Student: The target is Trigger factor C-terminal domain-containing protein, from Candidatus Roizmanbacteria.

Target sequence: MTDQNLAANNIADEKLLEEFVDRLIKEKNSPYVKDENRNEVKKMLLDDVADAINRKLVAQLTDKQVDELNVLLEKKVADEELNGFFKKNINNLDQIIAQALTDFRAGYLTVSYQPKKDDSDLPPPAPVNK

Starting nanobody: QVQLVESGGGLVQAGGSLRLSCAASGIDSVYYSPAWYRQDPGKQRALVARIYILGLRIYDDSVKGRFTISRDNAKNTVHLQMNSLKPEDTAVYYCNARVLESGRSYWGQGTQVTVSS

Modelled complex:
Amino acid sequence: MTDQNLAANNIADEKLLEEFVDRLIKEKNSPYVKDENRNEVKKMLLDDVADAINRKLVAQLTDKQVDELNVLLEKKVADEELNGFFKKNINNLDQIIAQALTDFRAGYLTVSYQPKKDDSDLPPPAPVNK
Amino acid sequence: QVQLVESGGGLVQAGGSLRLSCAASGIDSVYYSPAWYRQDPGKQRALVARIYILGLRIYDDSVKGRFTISRDNAKNTVHLQMNSLKPEDTAVYYCNARVLESGRSYWGQGTQVTVSS
Repeated sequence: MTDQNLAANNIADEKLLEEFVDRLIKEKNSPYVKDENRNEVKKMLLDDVADAINRKLVAQLTDKQVDELNVLLEKKVADEELNGFFKKNINNLDQIIAQALTDFRAGYLTVSYQPKKDDSDLPPPAPVNK
Repeated sequence: QVQLVESGGGLVQAGGSLRLSCAASGIDSVYYSPAWYRQDPGKQRALVARIYILGLRIYDDSVKGRFTISRDNAKNTVHLQMNSLKPEDTAVYYCNARVLESGRSYWGQGTQVTVSS
């Protein structure tokens, strides 16, 4: 993959997501976010919001469209063609992404939200000595 | 049955390179978002890099510019190219596959990377 493919076809650009997350951290102003853990918190939020966008995009696809996406992935098509697939098959793609960001923000800013790892993603630690 | 098998770990001098590989079976490449995590003794696993479906890649700040995550969807494999290695990169590295529909993750058994000074 080339840098041009990433830059030209990235609907959810890493820089834009970083700016979004930086604004959320500042807006919440949580006492639990300190200089020494801020980068870790930012990384966790970036992964969470990118995953939320991923899941919302896949949820828009029919089973047939998922099958077509799988064929594209197996052909090793460029990122531009992959992004074109989503733009073609999802009406109002930009609005869906914007809504995902809006929903994420609302959830993060509530007093009940606390950033923590999803424990369902973590297997037990590997045993020491066996 | 989804299985992830890592390879490519080992001992390397500081400044050197390693290429980690992860072979996935039991799930087609379209259905998951691949990642590499690391685990230090006594700590929880931490994200090193992930590829998202639109080609977005997120890296831990400490590895940006040195590590590159990539995937080969036809072979259903995921790679982590680790350049300019430092002793602080020493850890067990785990392949991770997050299922796109459910958000559920699967994990490999890990591969040790040791960087000597």

Tutor: Every structure and every effect on binding discussed here is computed, not measured.

Student: Do the binder edits V30S, S33L, L54I and L100W leave binding intact?

Tutor: No, they severely impair predicted binding. Originally, binder V30 rests on target L69, N70 and L73, and binder L54 on target I11, L57 and F86. Serine may suit the first, largely hydrophobic patch poorly, but the mutant has no reliable pose, and no single edit can be blamed.

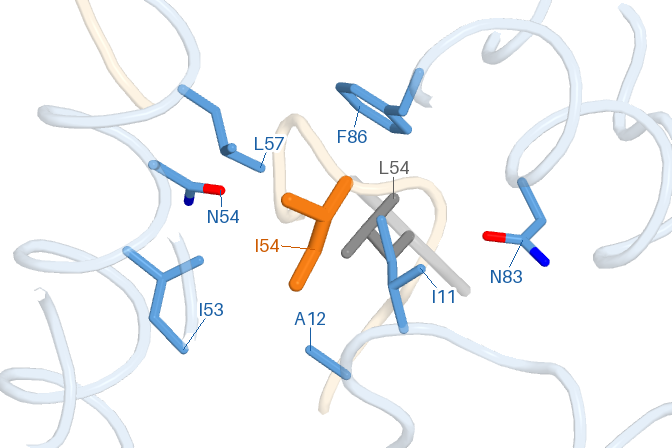
L54I, with the old side chain gray, the new one orange, and target residues including I11, L57 and F86 blue. These views use one predicted model apiece and draw its polar contacts as dashes; only those that persist from model to model count as bonds in the text.

Student: The Y52E mutant and the working design, still our starting sequence, bind about equally. True or false?

Tutor: False; the mutant is predicted to bind far worse. In CDR2, binder Y52 hydrogen-bonds to target D47 and lies against D47, A50, D51 and N54. Glutamate yields no dependable pose, plausibly because it removes the ring and brings negative charge near two aspartates.

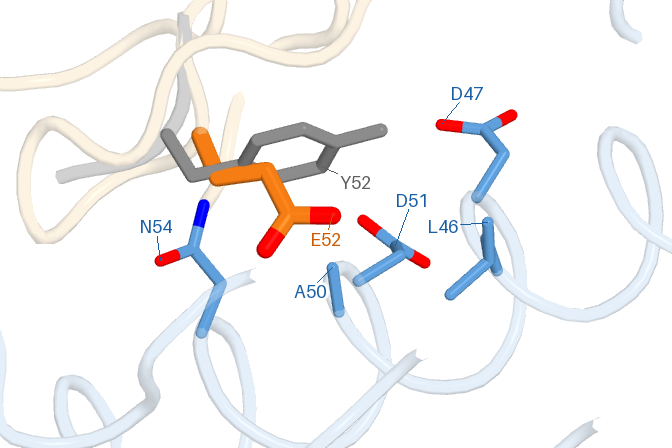
Y52E laid onto the earlier pose, beside target D47, A50, D51 and N54.

Student: How does predicted affinity change with Y52M, L54I and S102K?

Tutor: It holds about steady, and the working design stays. Binder M52 loses the hydrogen bond but packs against target A50, I53 and N54, suggesting that an uncharged side chain can substitute. Binder I54 only grazes the target, and K102 finds no lasting partner. The pose shifts, costing binder V30 its contacts while pairing binder D28 with target K76, so gains may offset losses.

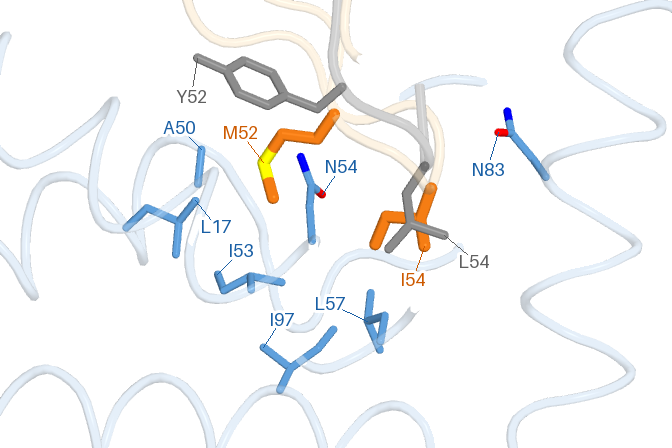
L54I and Y52M near target A50, I53, N54 and L57.

Student: Which direction does binding move with Y52D?

Tutor: Sharply downward in the prediction, with no trustworthy pose. Aspartate fares like the longer glutamate, supporting the inference that an acid is a poor replacement for the ring beside target D47 and D51.

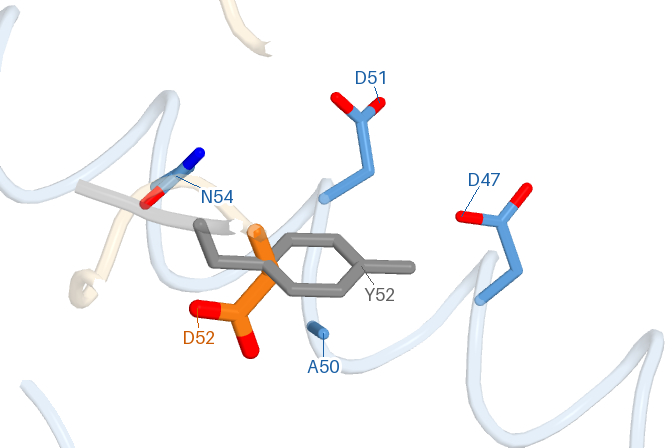
Y52D laid onto the earlier pose, with target D47, A50, D51 and N54.

Student: In what direction, if any, would V30Y, Y31M and L54Q move binding?

Tutor: Predicted binding drops steeply. These edits disturb both CDR1's packing around target V66 and L69 and binder L54's hydrophobic seat. Polar glutamine may be unwelcome against target L57 and F86, but without a credible pose the causes remain tangled.

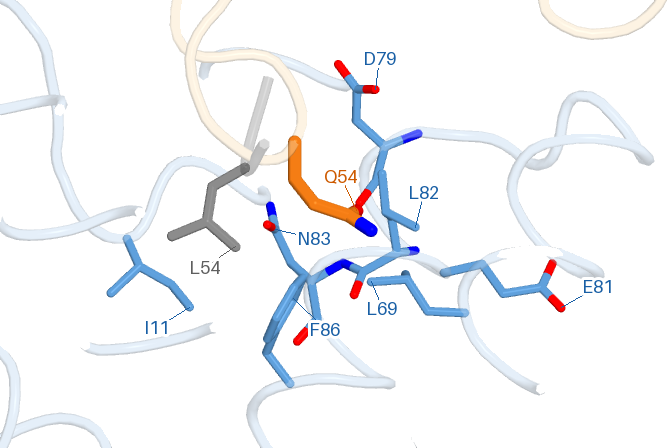
L54Q overlaid on the earlier pose, near target I11, L82 and F86.

Student: Does binding survive S29G, L56Y and R98G?

Tutor: No, it is predicted to suffer badly, and no clear pose emerges. Binder S29 makes little contact to begin with, but L56 leans on target E14, and binder R98 in CDR3 forms salt bridges with target D47 and D51. Glycine cannot replace that charge pairing, which may contribute.

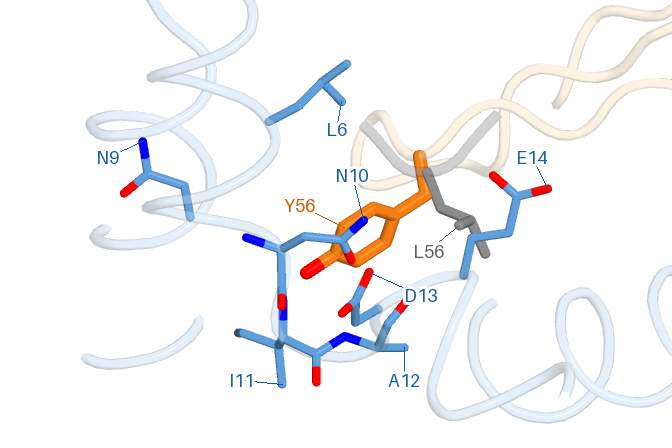
L56Y overlaid on the earlier pose, near target A12, D13 and E14.

Student: True or false: G55R binds about as well as the working design.

Tutor: False; its computed binding is far worse. Binder G55 only brushes target D79, whereas arginine forms a salt bridge with it and touches target L82. Elsewhere, binder L47 loses a backbone hydrogen bond to target K43. These contacts do not explain so large a drop.

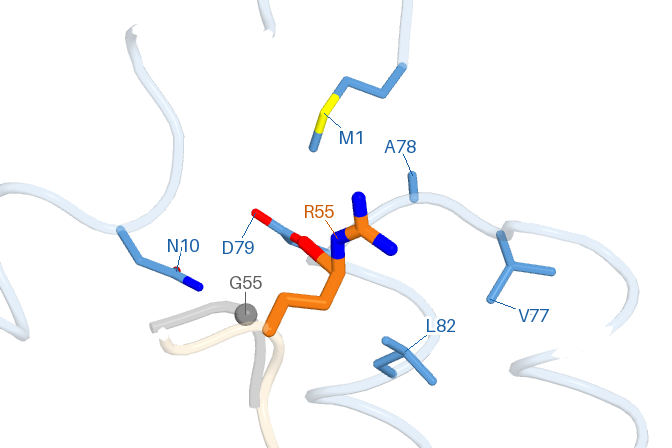
G55R beside target D79 and L82.

Student: Describe the change in predicted affinity from D28R.

Tutor: Predicted affinity rises. In CDR1, binder D28 scarcely reaches target N70, while arginine packs against it and forms a salt bridge with target D67. A longer, positive side chain seems to suit this acidic spot, even though backbone hydrogen bonds to target N54 and R55 disappear. D28R joins the working design.

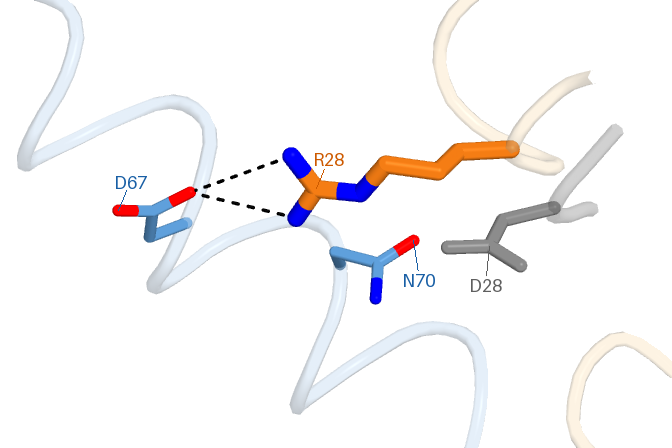
D28R beside target D67 and N70.

Student: Which way does binding go with S33G, I53D, L54V and G55T?

Tutor: Far downward, by prediction, with no settled pose. In the working design, binder S33 hydrogen-bonds to target N54, and binder I53 and L54 together cover target I11, L57, L69 and F86. Burying an aspartate there is probably costly, though the other edits could matter too.

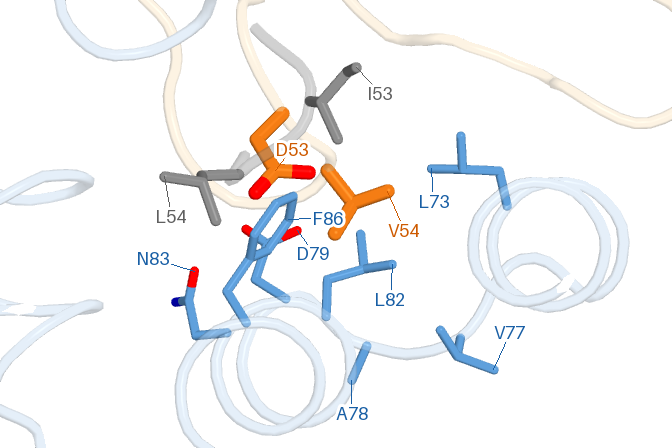
L54V and I53D laid onto the earlier pose, near target L73, L82 and F86.

Student: Where, if anywhere, would R50D, I53L and Y59F move binding?

Tutor: Modelled binding falls a long way, and the mutant cannot be placed reliably. Binder R50 normally pairs with target D47, so reversing its charge likely turns attraction into repulsion. The other edits are chemically milder, but their effects are not separated.

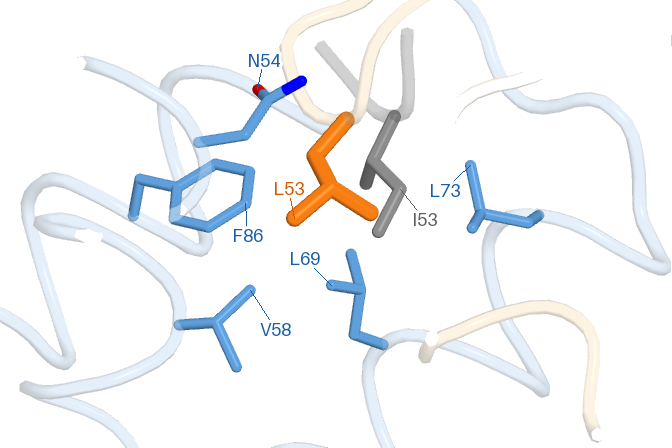
I53L among target V58, L69, L73 and F86.

Student: Do Y52I, R98N, E101K and S105H leave binding intact?

Tutor: No, predicted binding is greatly impaired. The mutant gives up binder Y52's hydrogen-bonding ring at target D47 and binder R98's charge near target D51 and D118. It also replaces binder S105, which hydrogen-bonds to target D118. With no convincing pose, any of these could contribute.

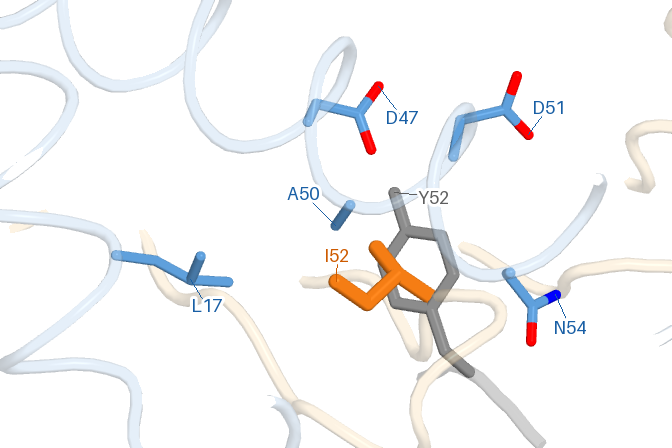
Y52I overlaid on the earlier pose, beside target D47, A50 and D51.

Student: N96L and the working design bind about equally. True or false?

Tutor: False; the mutant is expected to bind far worse. Binder N96 in CDR3 hardly meets target D118, and leucine makes no stable contact. Farther away, binder L47 loses its hold on target K43, and binder V30 leaves target L73. An indirect effect on the binder's shape is possible, but the local contacts offer no explanation.

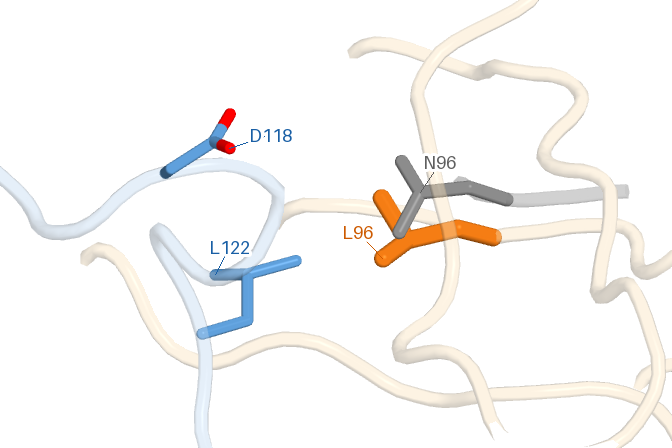
N96L with target D118 and L122.

Student: What happens to predicted affinity with Y52E, G55L and L56Y?

Tutor: It falls steeply, leaving no reliable pose. Y52E again puts an acid where the ring meets target D47 and D51, which may be enough, given its earlier result alone. The effects of enlarging binder G55, near target D79, and binder L56, against target A12 and E14, remain unresolved.

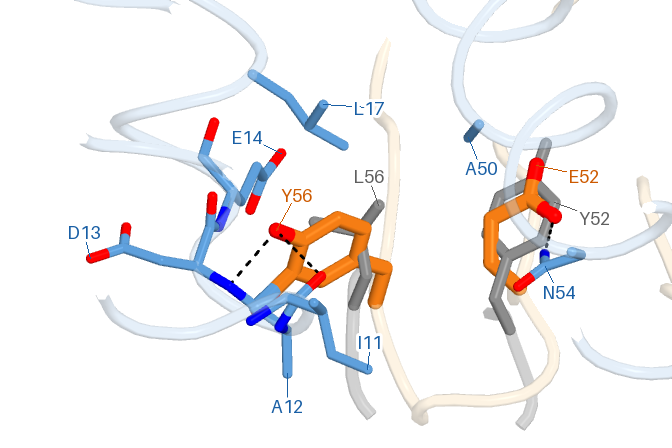
L56Y and Y52E near target A12, E14, A50 and N54.

Student: Which direction does binding move with I53V, L54I and L100I?

Tutor: Upward, in the prediction. Binder V53 and I54 both gain backbone hydrogen bonds to target N54. The valine trades target F86 for L73, while binder I54 retains target I11, L57 and F86. In CDR3, binder I100 keeps target R55 and V58 but leaves N54. Reshaping these hydrophobic side chains may let the backbone sit better, though none earns individual credit. All three edits enter the working design.

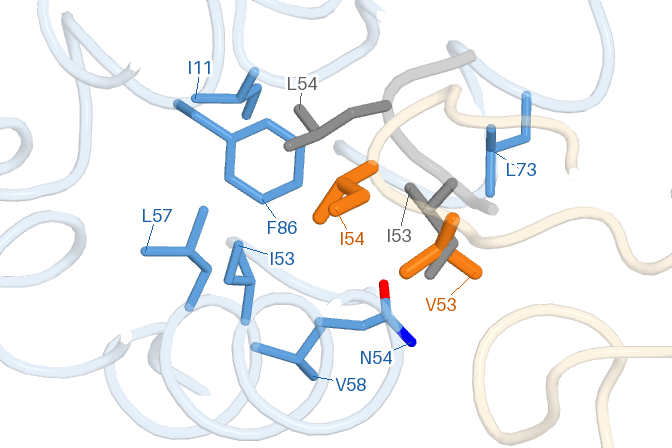
L54I and I53V among target N54, L57, L73 and F86.

Student: In what direction, if any, would P34K, Y52F, V99N and S105N move binding?

Tutor: Predicted binding moves upward. Binder F52 keeps the ring against target A50, D51 and N54 without the hydrogen bonds to D47, so the hydroxyl appears dispensable here. Binder K34, N99 and N105 have no persistent target contacts, while binder Y59 gains a backbone hydrogen bond to target E14. The source of the improvement is unclear, and all four edits carry forward.

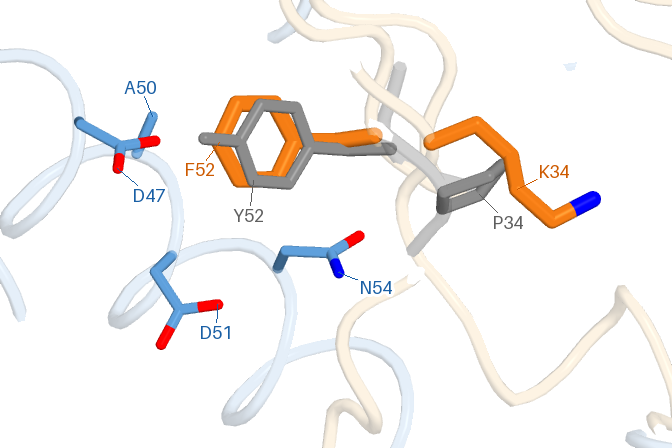
Y52F and P34K, with target D47, A50, D51 and N54.

Student: Is binding preserved with R50H, F52V, G55V and R57W?

Tutor: No, computed binding is much weaker, with no dependable pose. The edits remove the arginines that link binder position 50 to target D47 and binder position 57 to target D79, along with the ring over target A50. Losing charge pairing and packing together is a plausible cause.

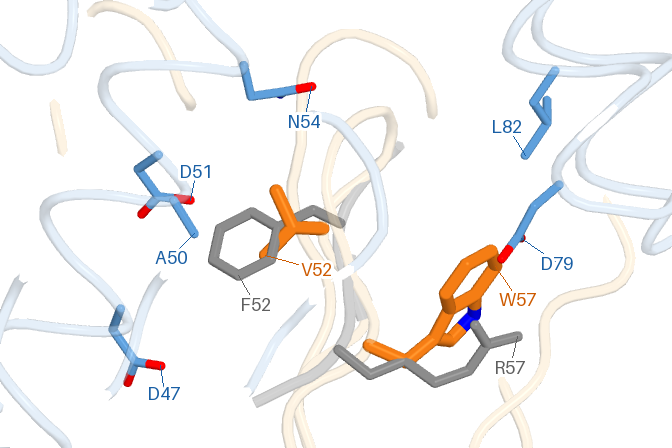
F52V and R57W laid onto the earlier pose, near target A50, N54 and D79.

Student: True or false: a mutant with L56E, I58P, Y59G and G103R binds about as well as the working design.

Tutor: False; it is predicted to bind far worse. Binder L56 spans target A12, D13, E14, L17 and A50, but glutamate keeps only L17, perhaps repelled by the nearby acids. Binder positions 58 and 59 both lose target E14. Binder R103 gains a salt bridge to target D48, yet sits near the like charge of target R55.

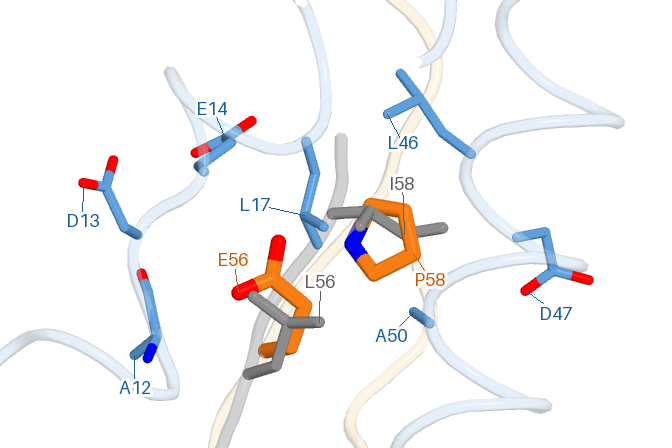
L56E and I58P near target E14, L17, L46 and D47.

Student: Describe how predicted affinity responds to Y31F, I58H and R98N.

Tutor: It falls greatly. Binder F31 still touches target V66, and binder H58 keeps target L46 and hydrogen-bonds to D47, though it leaves E14. Binder N98 loses arginine's salt bridges to target D47 and D51, and in the shifted pose binder L47 leaves target K43 and D47. Every mutant replacing R98 fares badly, although none isolates that edit.

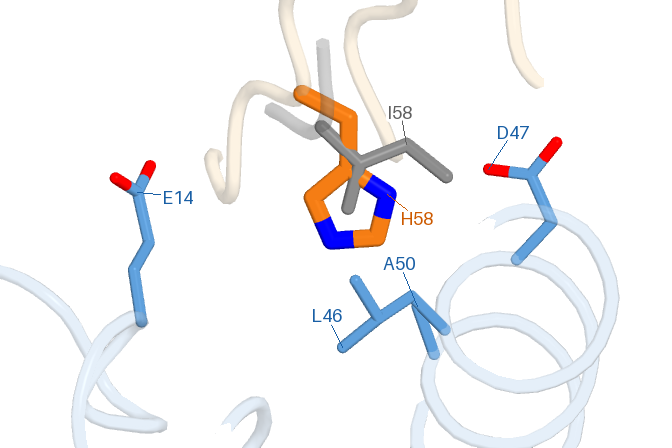
I58H among target E14, L46, D47 and A50.

Student: Which design comes out best overall?

Tutor: The one carrying D28R, P34K, Y52F, I53V, L54I, V99N, L100I and S105N. It is predicted to bind far better than the start, with a confidently modelled interface.

Final sequence: QVQLVESGGGLVQAGGSLRLSCAASGIRSVYYSKAWYRQDPGKQRALVARIFVIGLRIYDDSVKGRFTISRDNAKNTVHLQMNSLKPEDTAVYYCNARNIESGRNYWGQGTQVTVSS

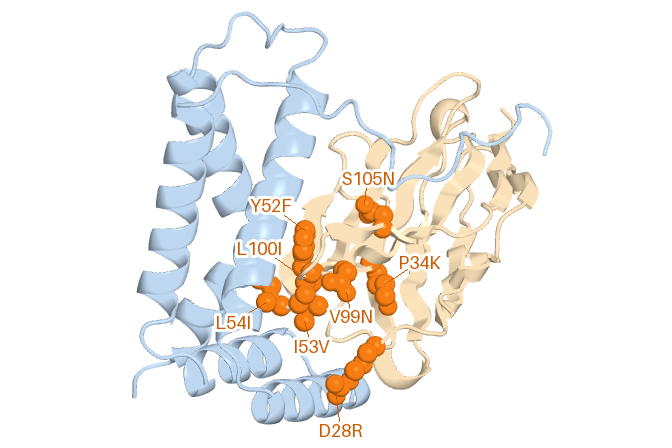
The final complex, with the target pale blue, the binder pale orange, and side chains that differ from the start as orange spheres.

Student: What does this target want from a binder?

Tutor: The predictions favor a hydrophobic CDR2 flanked by well-placed positive charges. Binder position 52 suits an aromatic ring against target A50, D51 and N54, with methionine tolerated in one combination. Binder V53 and I54 supply branched side chains for target V58, L57 and F86, plus backbone hydrogen bonds to target N54. Binder L56 and I58 extend the packing toward target L17 and L46, while binder V30 and Y31 cover target V66.

Around that core, the favored design pairs binder R28 with target D67, binder R50 and R98 with the target's D47 and D51 patch, and binder R57 with target D79. Only D28R shows a predicted benefit as a lone edit.

The predictions argue against acids at binder position 52 and, less directly, at 50, 53 and 56, and against removing R98. They also disfavor G55R and N96L: a new salt bridge need not help, and a residue with little target contact is not necessarily free to change.